The target is a maleylpyruvate isomerase family mycothiol-dependent enzyme from Actinomycetes.

Target sequence: MTDRLPAADLPNMVAALHAERAEMLNFTSSLTDDEWTAPSAATGWRIADVVAHIGATARNFYTPAGLRATFAASLEQLNEDPVDRRRNWSRADVMAEYQRASRRATTLLDVVRRTPATRVRVRLAELGRYPMGVMIGGALVFDHHTHLRHDMAPALGRPVPPTDAGRMRAVLTCVGATLIPGLRRSARRR

Starting binder sequence: MKITLELIKDGEDTVVLSEIDDDGDELSFSGPVDLDDPKDKKILKKLKKILRMIRDNNTEIVEEL

All structures and binding outcomes here are a model's predictions, and none is a measurement.

Round 1 makes the substitution I54->A in the binder's helix, and the design ranks worse. The isoleucine lies against the target's H145, M168 and V171 and shares a backbone hydrogen bond with H145. Alanine keeps only the M168 contact, which the binder's I3 meanwhile loses. A lone methyl group is probably too small to bridge these residues on two target helices, so I54 stays.

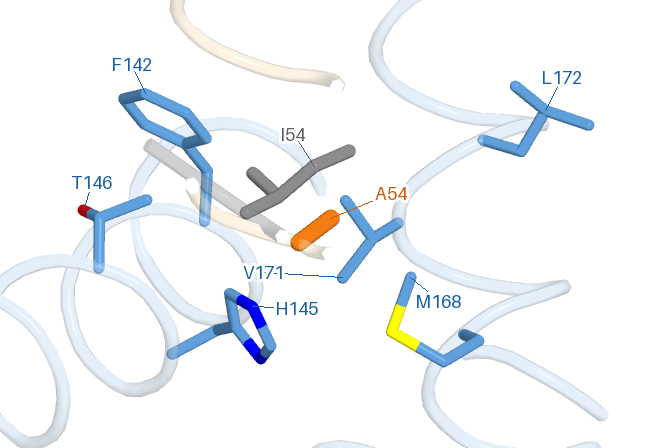
I54->A near the target's H145, M168 and V171, with the old side chain gray, the new one orange and target residues blue. Only one of the repeated predictions is pictured each time, with dashes for its possible hydrogen bonds; the discussion ignores those that don't recur across predictions.

Round 2 combines E19->D, I50->M and I54->S, and the result is less likely to bind, by the model. In the running best, E19 forms a salt bridge with the target's R169, and I50 rests against the target's F142 and V175. The variant cannot be placed reliably, so its contacts are unknown. A small polar serine at 54 is a plausible culprit after round 1, but the effects cannot be separated. All three are dropped.

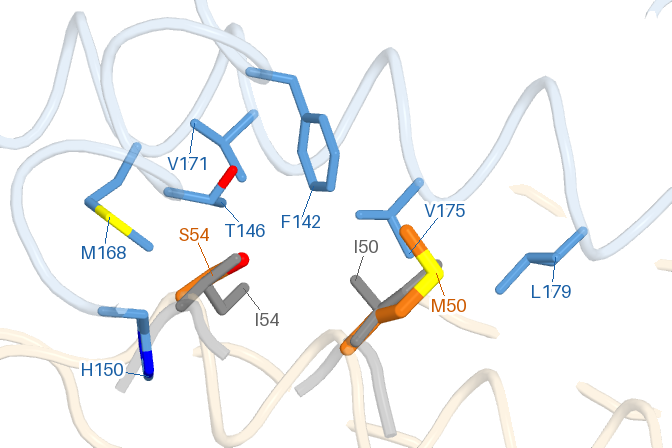
I54->S and I50->M, with the target's F142, M168, V171 and V175.

In round 3, L27->K is predicted to be harmful. From the binder's third strand, leucine leans on the target's R169. Lysine brings a positive charge close to that arginine, and repulsion is the likely cost. The leucine remains.

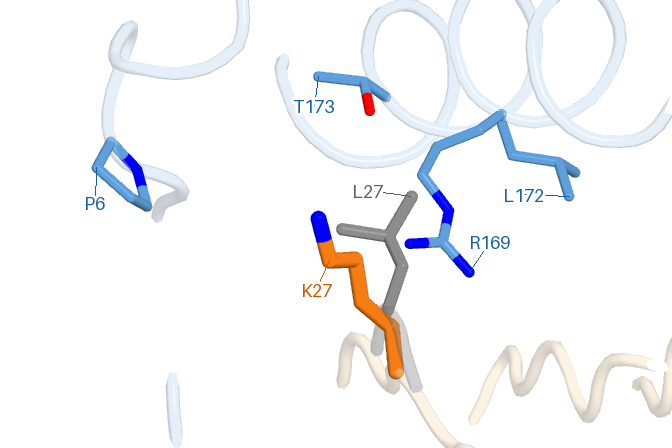
L27->K beside the target's R169, L172 and T173.

Round 4 tries G31->N, farther along the same strand, and it outperforms the running best in silico. Glycine only grazes the target's I180. Asparagine sits against it and hydrogen bonds to the backbone of I180 and P181, while the binder's L17 also reaches I180. The target's helix ends here, and a short amide seems well suited to the backbone groups a helix end leaves unpaired. N31 is carried forward.

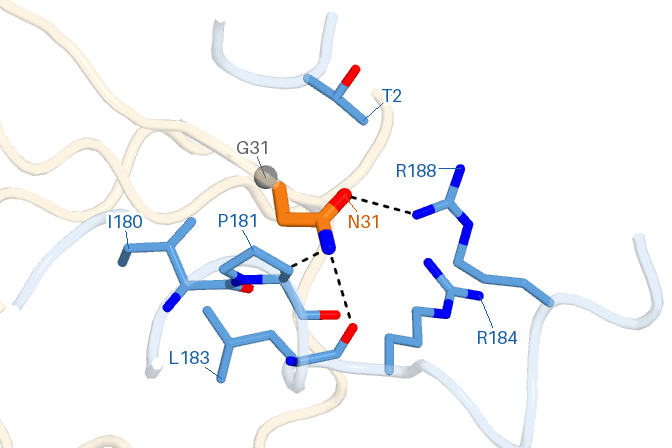
G31->N near the target's I180, P181 and L183.

Round 5 brings N31->Q, D37->T and K46->A, a set predicted to be severely damaging. Beforehand, the binder's N31 makes its new hydrogen bonds, D37 brushes the target's S186, and K46 lies along the target's L179. Afterward, the model finds no dependable binding arrangement. Glutamine's extra carbon may misplace the amide, or alanine may leave L179 uncovered, but neither is tested alone. The running best stands.

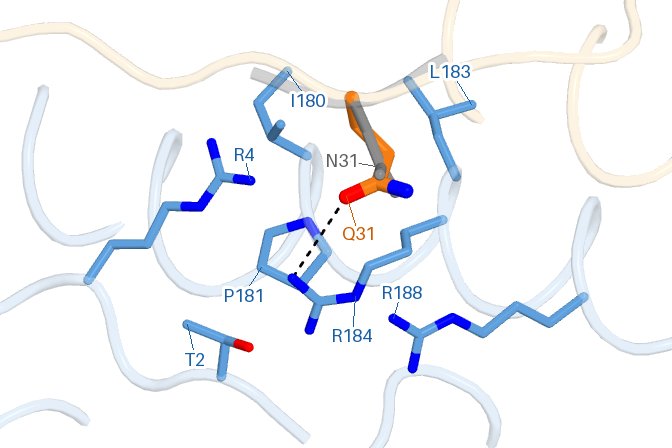
N31->Q with the target's I180, P181, L183 and R184.

With K39->S and D40->M, both in the binder's helix, round 6 ranks far worse. K39 has no stable target partner at this stage, while D40 touches the target's L183. Methionine might seem a natural neighbor for a leucine, yet the model can no longer dock the binder with confidence. The old contacts do not explain so large a fall, and both substitutions are discarded.

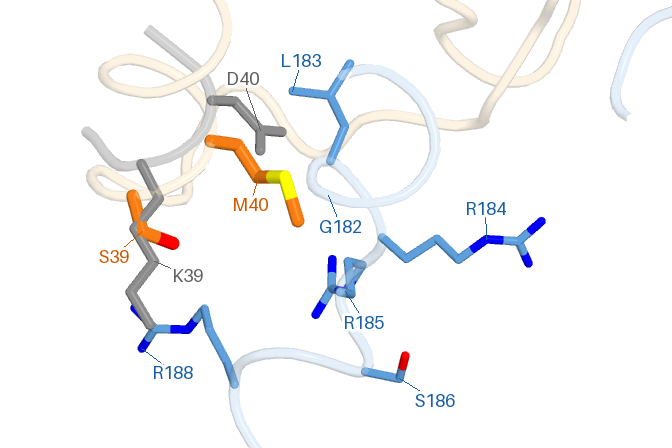
K39->S and D40->M beside the target's L183, R184 and R185.

Round 7 changes only V15->E, and the binder becomes much less likely to bind, by the model. Valine, on the second strand, makes a nonpolar contact with the target's L183. The glutamate variant yields no trustworthy complex. Burying a carboxylate against leucine would cost it its surrounding water with no ionic partner in return, which may account for the result. V15 is retained.

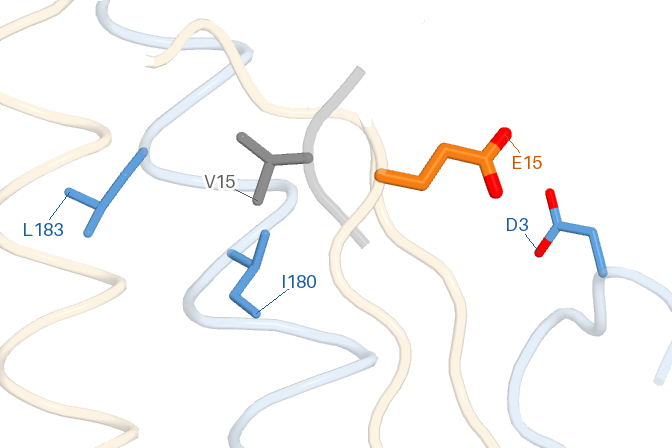
V15->E near the target's I180 and L183.

Round 8 pairs D40->N with M53->I and is predicted to be advantageous. N40 keeps the contact with the target's L183, adds R184 and hydrogen bonds to that residue's backbone. Unlike charged aspartate, asparagine can donate a hydrogen bond, which may suit this loop. I53 still meets the target's H150 but gives up methionine's contact with T146. Elsewhere, the binder's E12 gains a salt bridge to the target's R185, and its D56 loses a hydrogen bond to the target's T163. Both substitutions join the running best, with the credit undivided.

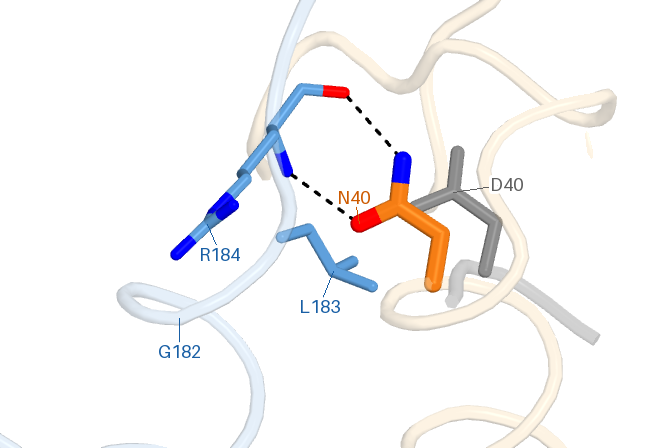
D40->N next to the target's G182, L183 and R184.

In round 9, F29->L, D34->A and D56->A together underperform badly in silico. The binder's F29 spreads over the target's T173, G176, A177 and I180, where the small glycine and alanine leave room for a flat ring. Leucine loses T173 and A177 and picks up the target's L5. A34 keeps a backbone-to-backbone hydrogen bond with the target's R184 but loses R185 and S186, and position 56 has no steady contact either way. The binder also shifts, breaking the E12 salt bridge. Losing the ring is a reasonable but unproven explanation, and none of the three is kept.

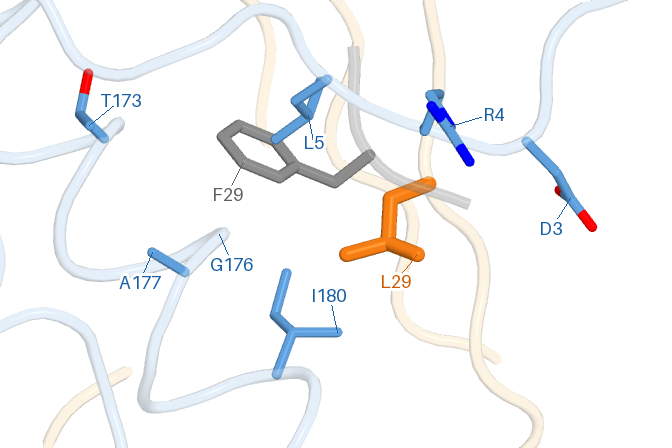
F29->L over the target's T173, G176, A177 and I180.

Round 10 introduces I8->V, E19->Y and V33->A, and this design ranks better. The binder's position 8 goes from a marginal target contact to none, and position 33 touches the target's L183 before and after. Y19 gives up glutamate's salt bridge but lies across the target's M168, R169 and L172 and hydrogen bonds to the backbone of A165. A ring with a polar tip plausibly suits that mixed surface, though tyrosine is not tested alone. All three are adopted, despite the loss of the binder's E12 salt bridge.

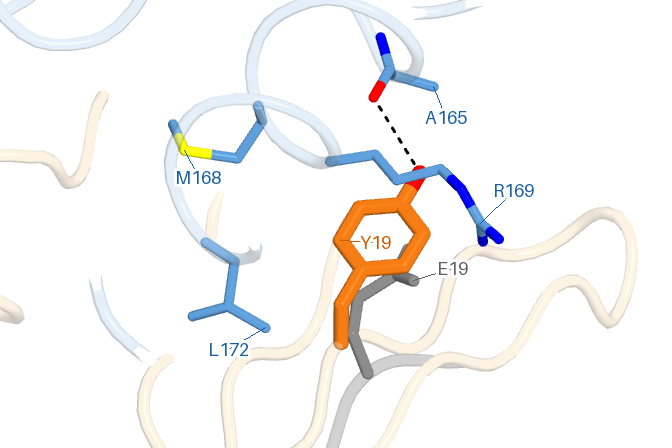
E19->Y with the target's A165, M168, R169 and L172.

Round 11's single substitution, D56->T, is predicted to be helpful. In the loop after the binder's helix, aspartate only skims the target's T163 and M168, whereas threonine settles against T163. An uncharged side chain with a methyl group is probably easier to tuck in here. The binder's E12 also regains its salt bridge to the target's R185, so some of the benefit may be indirect. T56 enters the running best.

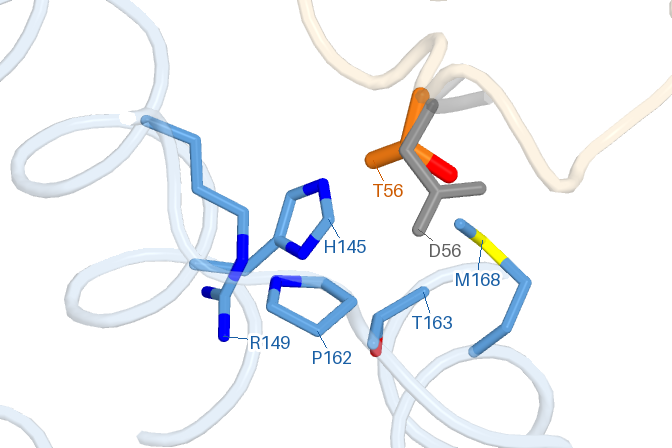
D56->T near the target's P162, T163 and M168.

For round 12, I54->V and T59->I are made together and are predicted to be highly damaging. In the running best, I54 reaches the target's F142, H145 and V171. Valine touches H145 and M168 but loses F142, V171 and the backbone hydrogen bond. Position 59 meets the target's M168 with either side chain. As in round 1, shortening residue 54 costs contacts, although I59 may contribute to the larger fall. Neither is kept.

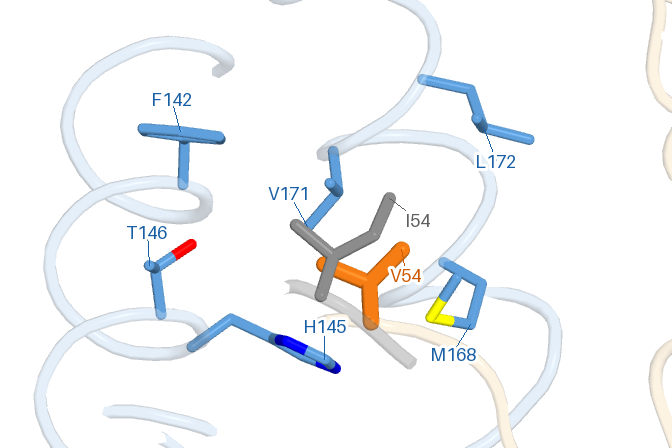
I54->V among the target's F142, H145, M168 and V171.

Round 13 tests Y19->M with two reversions, N31->G and A33->V, and ranks about level with the running best. M19 covers the target's A165, M168, R169 and L172 without tyrosine's hydrogen bond. G31 loses the hydrogen bonds to the target's I180, P181 and L183, while V33 still touches L183. Given round 4, the tie is surprising. The other substitutions may compensate, or N31 may matter less in this background. The running best is unchanged.

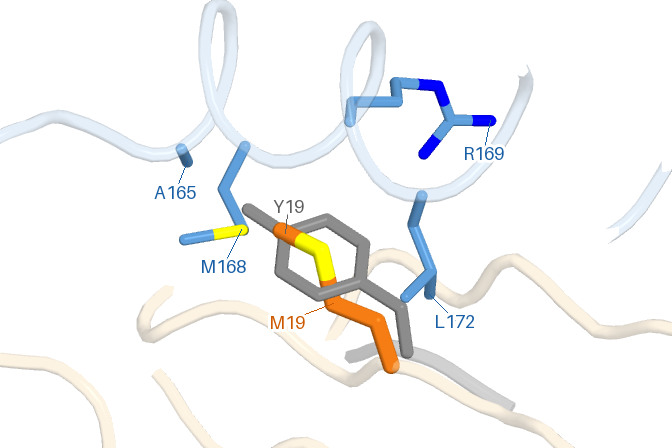
Y19->M against the target's A165, M168, R169 and L172.

E63->I, on the binder's fourth strand, ranks far worse in round 14. Neither side chain holds a target contact, yet the binder moves, and its Y19 trades the hydrogen bond to the target's A165 for one to T173. Local contacts cannot explain this. A greasy residue in place of a charged one may disturb the binder's own structure. E63 stays.

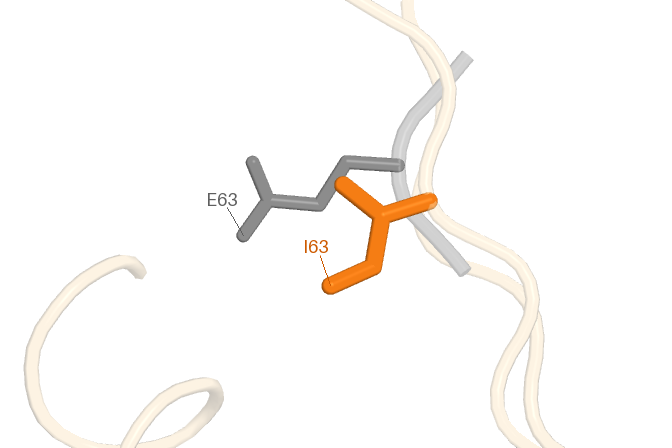
E63->I, with no target residue close enough to be drawn.

Round 15 makes R55->A, which is predicted to be harmless. This binder loop position has no lasting target contact with either residue, and the only addition is a contact between the binder's Y19 and the target's A165. The arginine appears dispensable, but without a gain the substitution is not adopted.

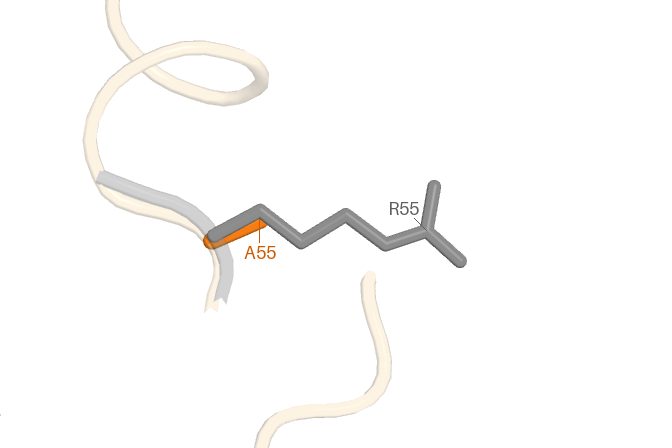
R55->A, with no target residue near enough to show.

In round 16, L47->I is predicted to be tolerated, with essentially no change in rank. Both isomers reach from the binder's helix to the target's L179, and contacts elsewhere are reshuffled. Nonpolar bulk seems to matter more here than the position of the branch. L47 remains.

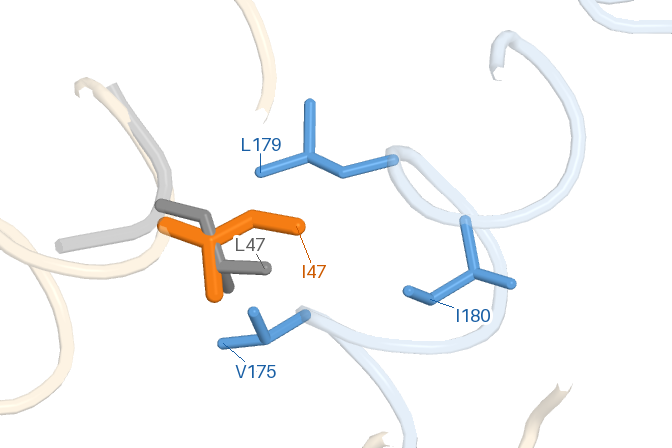
L47->I beside the target's V175, L179 and I180.

The best design overall is the one from round 11, carrying I8->V, E19->Y, G31->N, V33->A, D40->N, M53->I and D56->T. It ranks far better than the start, and the model is confident in its interface.

Final binder sequence: MKITLELVKDGEDTVVLSYIDDDGDELSFSNPADLDDPKNKKILKKLKKILRIIRTNNTEIVEEL

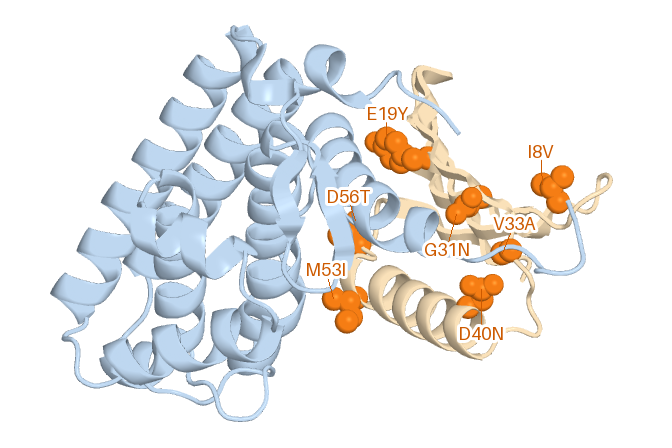
The final complex, with the target pale blue, the binder pale orange and the side chains that differ from the start as orange spheres.

Against this target, the predictions favor a nonpolar core of contacts edged with hydrogen bonds. On the binder's helix, they favor isoleucine at 54 against the target's F142, H145 and V171, and accept leucine or isoleucine at 47 against L179. The binder's I43 and I50 extend that surface. On the strands, they favor valine at 15 by the target's L183, leucine at 27 by R169 and probably phenylalanine at 29 over G176 and A177. Tyrosine at 19, or perhaps methionine, covers the target's M168, R169 and L172 without needing a salt bridge.

At the edges, the model prefers small uncharged polar side chains: threonine at binder position 56 against the target's T163, and asparagines at 31 and 40 that bond to the target backbone between I180 and R184. N31 helps on its own but may be dispensable in combination, and N40's gain is shared with I53.

The predictions argue against shortening binder residue 54, placing a positive charge at 27 or a negative one at 15, and swapping E63 for isoleucine, even though that position makes no steady contact with the target.